The starting design was a helical minibinder of 93 residues, modelled against a bacterial PaaI family thioesterase.

Starting design: SRMKRQLRRFIREKMRRQGGDFKQLLDQLFGFMKVLGREFLKDVLEVLDDDNSPEAKKLKKMLKENAEEYFKKHGLDKNPDFMEEFLKDILNN

Target: MVAMGPAELNDFLAAAFPGADLPMRVTRADDDGVELTWPYHQSQLRPGGTLSGPTLMTLADTVAYVAVVSRIGPQFLTVTSSLQIDFLRKPPAADLRATGEVLKLGRRQAVISIRIHSTADDRLVAHSTCTYALPAEPSEPAEPSAPQT

Modelled complex:
Amino acid sequence: MVAMGPAELNDFLAAAFPGADLPMRVTRADDDGVELTWPYHQSQLRPGGTLSGPTLMTLADTVAYVAVVSRIGPQFLTVTSSLQIDFLRKPPAADLRATGEVLKLGRRQAVISIRIHSTADDRLVAHSTCTYALPAEPSEPAEPSAPQT
Amino acid sequence: SRMKRQLRRFIREKMRRQGGDFKQLLDQLFGFMKVLGREFLKDVLEVLDDDNSPEAKKLKKMLKENAEEYFKKHGLDKNPDFMEEFLKDILNN
Repeated sequence: MVAMGPAELNDFLAAAFPGADLPMRVTRADDDGVELTWPYHQSQLRPGGTLSGPTLMTLADTVAYVAVVSRIGPQFLTVTSSLQIDFLRKPPAADLRATGEVLKLGRRQAVISIRIHSTADDRLVAHSTCTYALPAEPSEPAEPSAPQT
Repeated sequence: SRMKRQLRRFIREKMRRQGGDFKQLLDQLFGFMKVLGREFLKDVLEVLDDDNSPEAKKLKKMLKENAEEYFKKHGLDKNPDFMEEFLKDILNN
């Protein structure tokens, strides 16, 4: 069961990133993961009109964020520990579809696998693994904050 | 809670960066209230009450003075019970 569905996630993203319409939209959020779409041909994100490596990294990072928020609720400070991305194909001039699957959801971290497909031909254009740092939940006593020097 | 600790840091960082013009922060907080409901408001008020800085006092004042404008902007004024509960929460802090 997810903490937030697609409508709530889209509203939360709009609030979390004020001042601009986000080009991507959450279309699915369930126990298997999340799905987002990104309109490609609208080049509001870059002068020159083409989708770039940094743009795909932003999409992957956003998918990872949505996947975490979908499972455990709002996160107001985003902390990506690492993001690895493989650029597998040049995306055609078409919308992208991205999916995120939570591989691990622990007390201090989440690991998310992100797949980005072109809607033109359903081919995989990028894959990413994102590790997301989570603030510790206070339970009875707080977890030790400095395990080593 | 995890959410409340993050909210405290988020608000402090935004107050520091905006140099006394908190319009963007207010807009963002009321946007979150739309999604997260009145419990979010209570958390915001607790964070501001726990902070004795001039910035926190100013933000709380601006929140009280501009609530109707931001409620209308975010469509929250269409729920009279929510507005009544919000004003009650504000006055008790």

Every structure here was predicted, and every binding outcome was inferred from those predictions without any measurement.

The binder's first helix lay along two target loops. Met3, Gln6, Arg9 and Phe10 covered the stretch from target Pro74 to Leu77, while Arg2 and Arg5 reached the loop around target Glu137. From the second helix, Gln28, Phe32 and Val35 met the target helix bearing Phe12, Ala15 and Ala16, and Leu36 rested on target Pro74. Phe40, from the third helix, joined the hydrophobic side chains gathered around target Phe76. Each new design was made from, and compared with, the best so far, called the reference.

The first design put alanine in place of Gly31, and it was predicted to bind more strongly than the reference. Glycine, in the second helix, had only grazed target Ala15, whereas the added methyl group sat against it. Alanine probably filled a small hydrophobic gap, and it also favors a helix more than glycine does. This design became the reference.

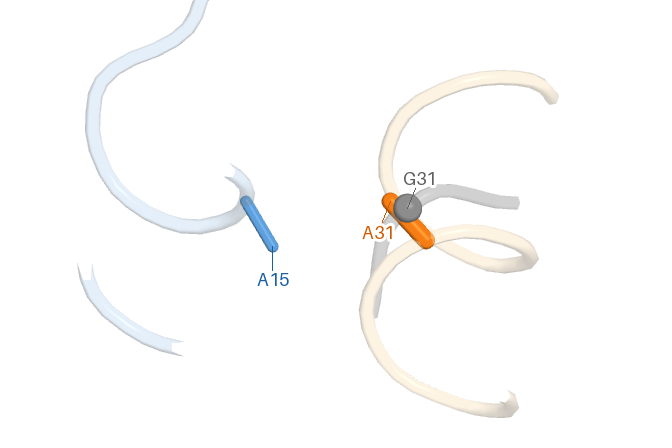
Alanine in place of Gly31 beside target Ala15, with the old residue gray, the new one orange and the target blue. Each close-up shows one of several predicted models, with close polar atoms joined by dashes; a bond that most other predictions lack is treated as absent in the text.

Carrying valine in place of both Ser1 and Leu36, the binder was impaired in predicted binding, and the edits were dropped. Position 1 had no lasting target contact either way. Val36 still reached target Pro74, but Arg2 no longer lay against target Glu137. The shorter, beta-branched valine may have fitted the second helix less well, though the two edits could not be separated.

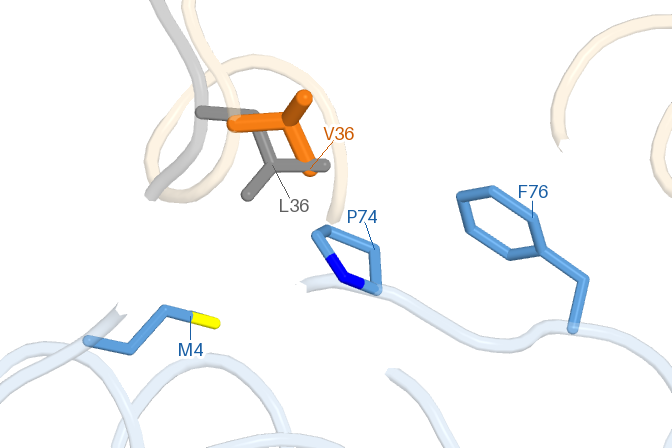
Valine in place of Leu36, with target Met4, Pro74 and Phe76.

When the binder took on isoleucine in place of Phe32 and alanine in place of Val44, its modelled engagement was greatly impaired. The Phe32 ring had spanned target Phe12, Ala15, Ala16 and Phe76. Isoleucine fell short of target Phe12, and Gln28 lost its hydrogen bond to the backbone of target Ala15 and its contact with target Pro18. Position 44 lay off the interface, where a smaller residue might have loosened the binder's own fold.

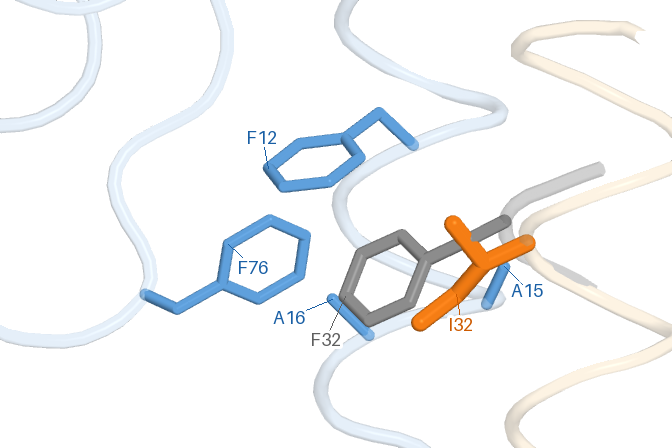
Isoleucine in place of Phe32, with target Phe12, Ala15, Ala16 and Phe76.

Aspartate in place of Arg2, with arginine in place of Phe10, rendered the binder far less potent in the prediction. Arg2 had formed a salt bridge with target Glu137 and a hydrogen bond to the backbone of target Arg107, while Phe10 had covered target Phe76 and Leu77. The design could not be placed reliably, so its contacts were unknown. An acid facing a glutamate and a charge on a hydrophobic patch were both plausible costs.

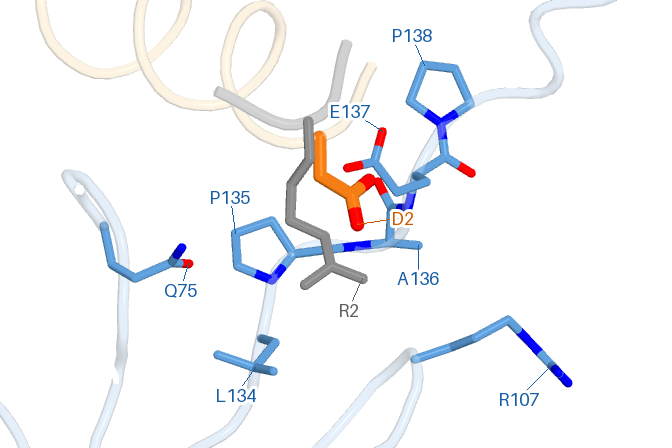
Aspartate in place of Arg2, overlaid on the reference pose, near target Arg107, Pro135 and Glu137.

With glutamate in place of Arg9 and lysine in place of Arg38, expected binding was essentially untouched, and the reference stayed. Glu9 leaned on target Leu77 as arginine had, which suggested that this contact used the side chain's carbon stem and cared little about its charge. Position 38 made no consistent contact with the target.

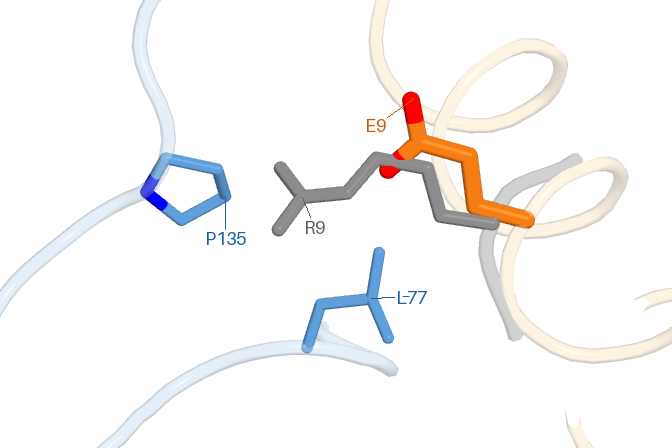
Glutamate in place of Arg9, with target Leu77 and Pro135.

The design with histidine in place of Arg2 was predicted to bind about as strongly as the reference, and was not adopted. Histidine gave up the salt bridge to target Glu137 and the bond to the backbone of target Arg107, but lay against target Pro135 and Glu137. The salt bridge thus appeared dispensable, perhaps because contact from the ring compensated.

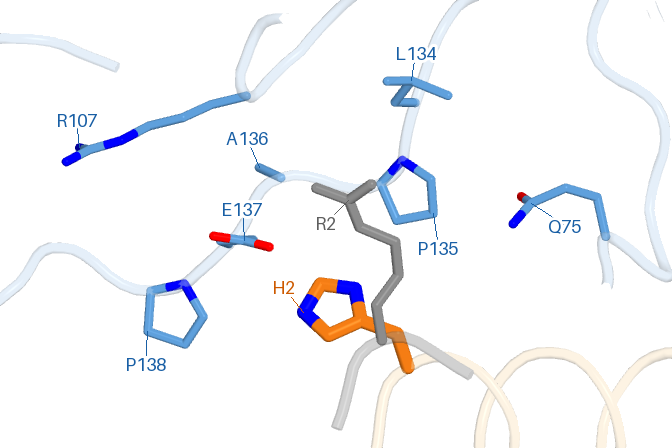
Histidine in place of Arg2, near target Arg107, Pro135 and Glu137.

Carrying arginine in place of Ser1 and valine in place of Phe10, the binder was severely impaired in computed binding. No dependable placement emerged. Ser1 had held no stable contact, so the likelier cause was at position 10, where valine offered much less surface than an aromatic ring to target Phe76 and Leu77.

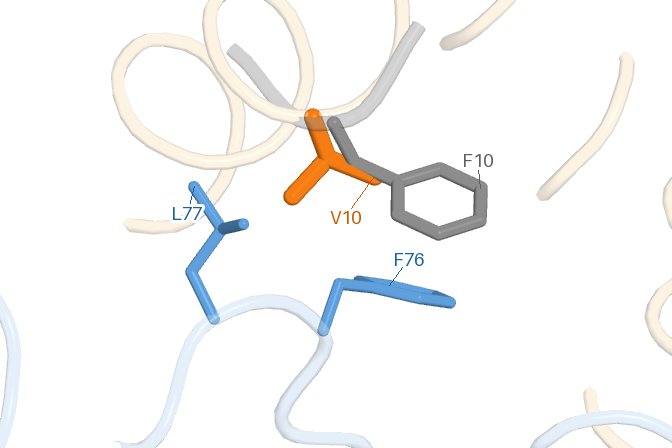
Valine in place of Phe10, overlaid on the reference pose, with target Phe76 and Leu77.

When the binder took on tyrosine in place of Glu13 and isoleucine in place of Phe32, its predicted engagement fell sharply. Glu13 had brushed target Leu77, and tyrosine found no lasting partner. Ile32 again missed target Phe12, and Gln28 again lost its bond to the backbone of target Ala15. The same losses alongside different companion edits pointed toward the missing ring at position 32.

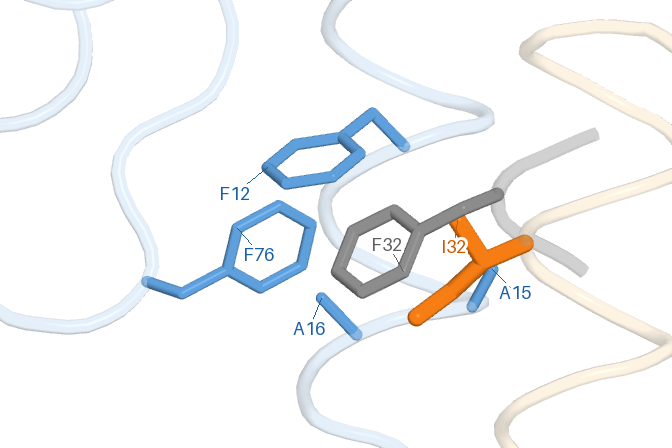
Isoleucine in place of Phe32, among target Phe12, Ala15, Ala16 and Phe76.

Tryptophan in place of Met3, with valine in place of Ala31, left the binder much less potent as modelled. Met3 had rested on target Pro74 and Phe76, and Ala31 on target Ala15, but the new design's position was uncertain. Both edits added bulk where the surfaces already met, so crowding at either site was possible.

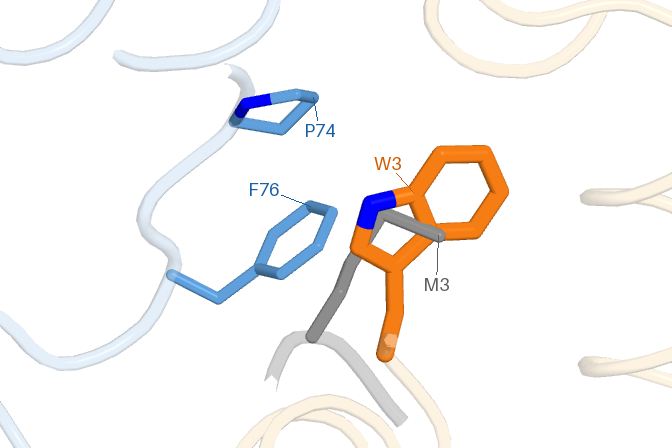
Tryptophan in place of Met3, with target Pro74 and Phe76.

With arginine in place of Gln28 and aspartate in place of Phe40, expected binding was badly compromised. Gln28 had hydrogen-bonded to the backbone of target Ala15 and Ala16, and Phe40 had helped enclose target Phe76. The new complex was too uncertain to read. Arginine may have been too long to keep those bonds, and aspartate would have brought charge into a hydrophobic cluster.

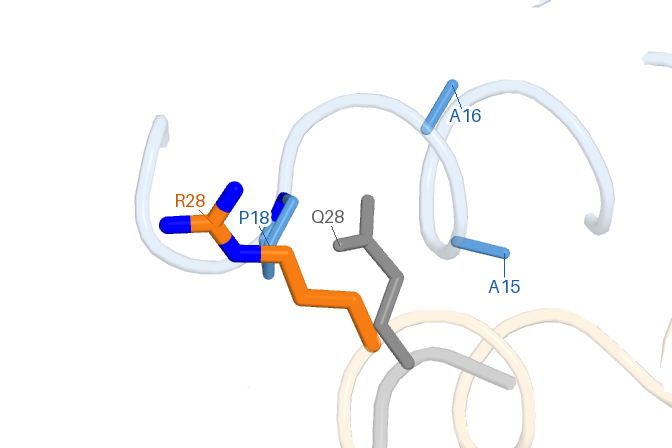
Arginine in place of Gln28, overlaid on the reference pose, with target Ala15, Ala16 and Pro18.

The design with proline in place of Met3 and serine in place of Gln6 was predicted to bind more strongly than the reference. Pro3 sat against target Gly73 and Pro74, where methionine had met target Pro74 and Phe76. Ser6 kept the hydrogen bond to the backbone of target Phe76 and still touched target Gln75, but gave up glutamine's bonds to target Gln75 and Leu77. Arg2 gained a bond to the backbone of target Gly106, while Arg9 left target Leu77. Proline is often tolerated in a helix's first turn, and the smaller pair may have let the helix settle better against the loop. Both edits entered the reference, with neither credited alone.

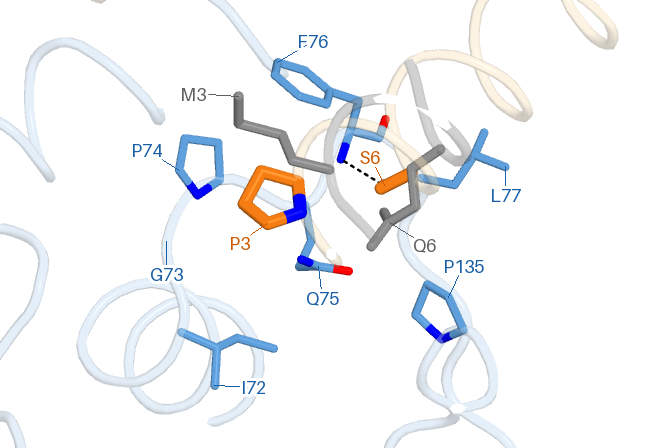
Proline in place of Met3 and serine in place of Gln6, along target Ile72 to Leu77 and Pro135.

Carrying asparagine in place of Ser6 and tryptophan in place of Phe10, the binder was impaired in predicted binding. Asn6 added a hydrogen bond to the backbone of target Leu77, but Trp10 lost that leucine and touched only target Phe76. Pro3 also left target Pro74, and Arg2 lost its bond to target Gly106. The larger residues may have disturbed the helix's fit by more than an extra hydrogen bond could repay.

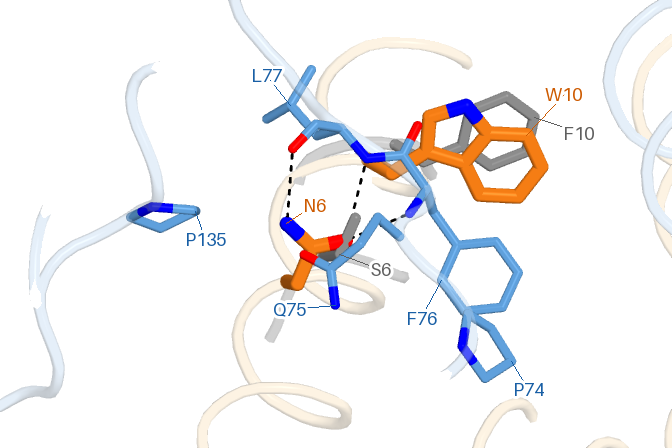
Asparagine in place of Ser6 and tryptophan in place of Phe10, with target Pro74 to Leu77 and Pro135.

When the binder took on glutamate in place of Asp27 and lysine in place of Glu46, its modelled engagement weakened. Neither position engaged the target before or after, yet the binder shifted. Lys4 gained hydrogen bonds to the backbone of target Ile72 and Pro74, and the Arg5 backbone bonded to target Glu137, while Arg2 lost its hold on target Gly106 and Glu137. The contacts did not explain why the shift occurred.

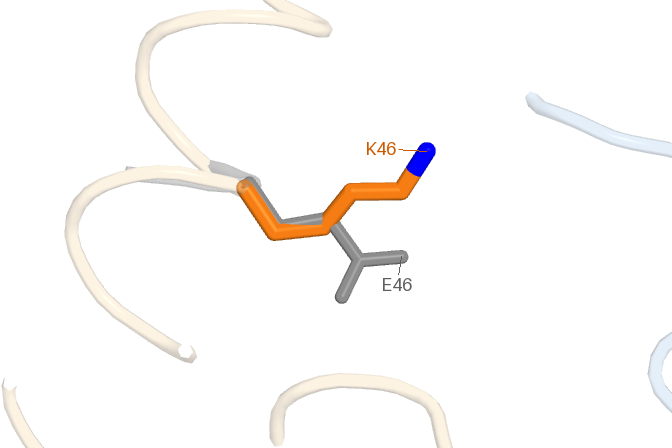
Lysine in place of Glu46, with the old binder overlaid on the new pose and no target residue near enough to draw.

Arginine in place of Glu13, with methionine in place of Asp51, left the binder about equally potent in the prediction. Arg13 made fuller contact with target Leu77 than glutamate had, to no evident benefit, and position 51 stayed off the interface. The reference was unchanged.

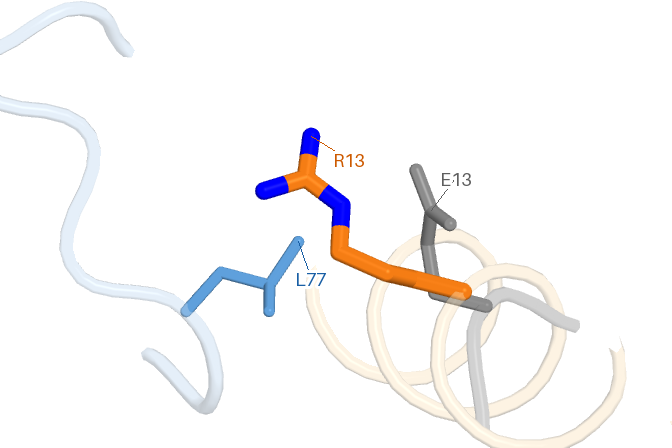
Arginine in place of Glu13, with target Leu77.

With asparagine in place of Arg2 and leucine in place of Phe10, expected binding was heavily compromised. Arg2 had held target Gly106, Arg107 and Glu137, and Phe10 had covered target Phe76 and Leu77; no trustworthy arrangement replaced these contacts. Since histidine had been tolerated at position 2, suspicion fell more on the loss of Phe10, although asparagine could have contributed.

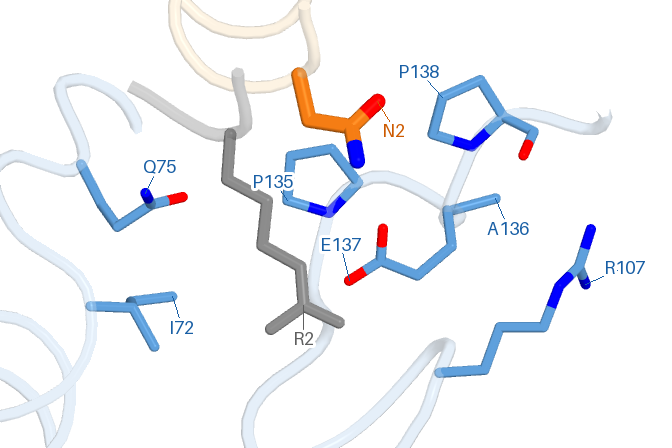
Asparagine in place of Arg2, overlaid on the reference pose, near target Gln75, Arg107 and Glu137.

The design with methionine in place of Asp51 and proline in place of Met83 was predicted to bind more strongly, and it became the reference. Neither position had a persistent target contact, so the interface offered no explanation. Met51 had already appeared in a neutral design, hinting that proline helped by stiffening a binder loop, but Pro83 was never tried alone.

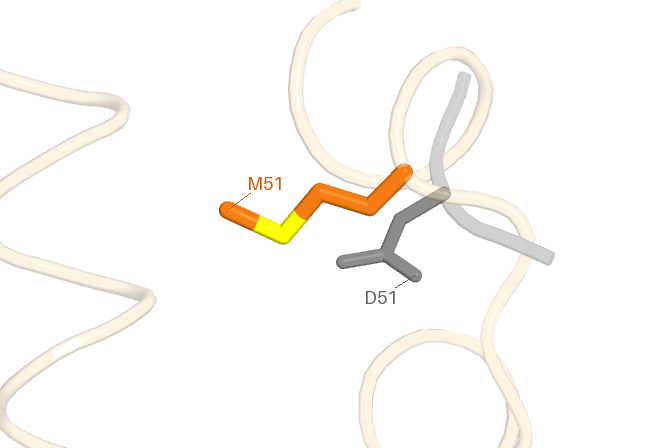
Methionine in place of Asp51, with no target residue near enough to draw.

Carrying tyrosine in place of Ala31, the binder was greatly impaired in computed binding. Alanine had fitted against target Ala15, whereas tyrosine only skimmed target Phe87 in a shifted pose. Gln28 lost its bond to the backbone of target Ala16, and Arg5 and Arg9 left target Pro138 and Pro135, respectively. A space that suited a methyl group apparently could not hold a ring.

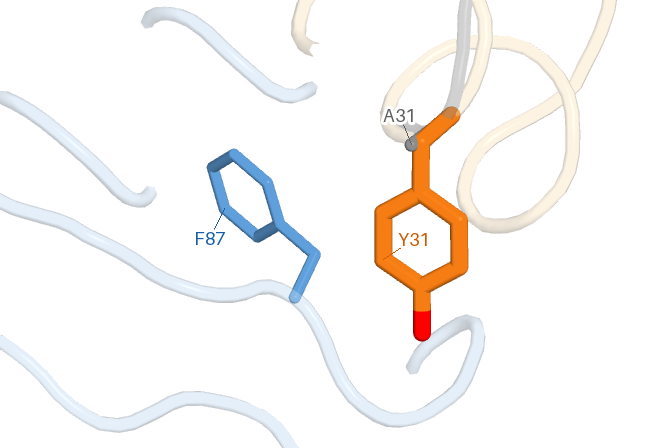
Tyrosine in place of Ala31, with the old binder overlaid on the new pose and target Phe87 drawn.

When the binder took on valine in place of Leu7 and asparagine in place of Phe32, its predicted engagement dropped steeply. Both original residues had touched target Phe76, and Phe32 had also reached target Phe12, Ala15 and Ala16. The design could not be positioned with confidence, plausibly because one shorter and one polar side chain thinned the hydrophobic center of the interface.

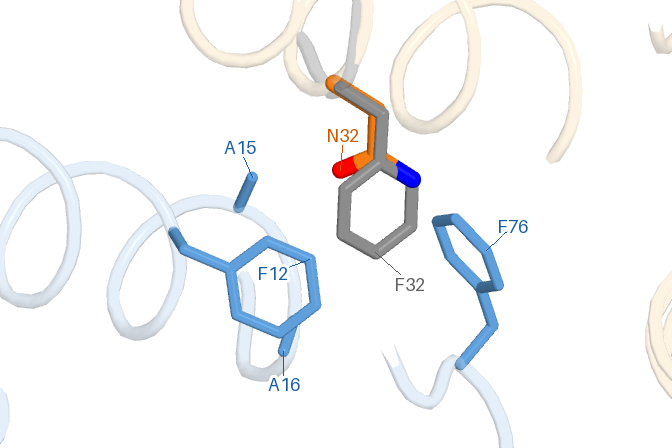
Asparagine in place of Phe32, overlaid on the reference pose, with target Phe12, Ala15, Ala16 and Phe76.

The best design overall carried Pro3, Ser6, Ala31, Met51 and Pro83. It was predicted to bind far better than the starting design, through a confidently modelled interface.

Final design: SRPKRSLRRFIREKMRRQGGDFKQLLDQLFAFMKVLGREFLKDVLEVLDDMNSPEAKKLKKMLKENAEEYFKKHGLDKNPDFPEEFLKDILNN

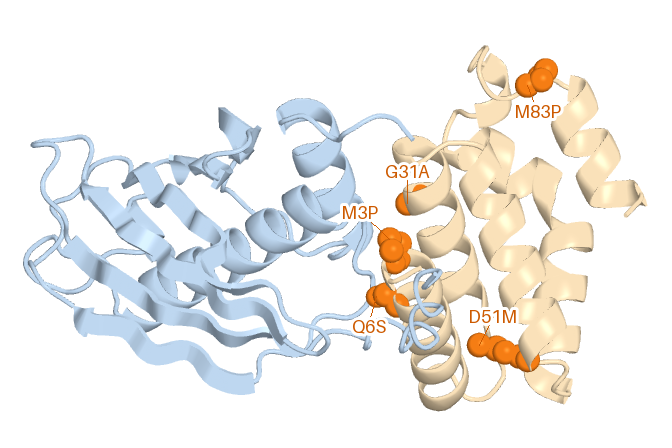
The final complex, with the target pale blue, the binder pale orange and side chains that differ from the start as orange spheres.

The predictions favored a binder that surrounded target Phe76 with hydrophobic side chains: Leu7, Phe10, Phe32, Leu36 and Phe40. Every design that replaced one of these fared worse, though always with a second edit present. Against the target helix, they favored phenylalanine at position 32 to reach target Phe12, glutamine at 28 to bond to the backbone, and alanine at 31 over either glycine or something bulky. Against the target's Pro74 loop, they favored the compact pair Pro3 and Ser6. Arg2 and Arg5 paired with target Glu137, although position 2 also accepted histidine, and positions 9 and 13 tolerated a reversal of charge. The changes to avoid, by these predictions, were charged, polar or shortened side chains in the hydrophobic cluster, and added bulk where the two surfaces already met.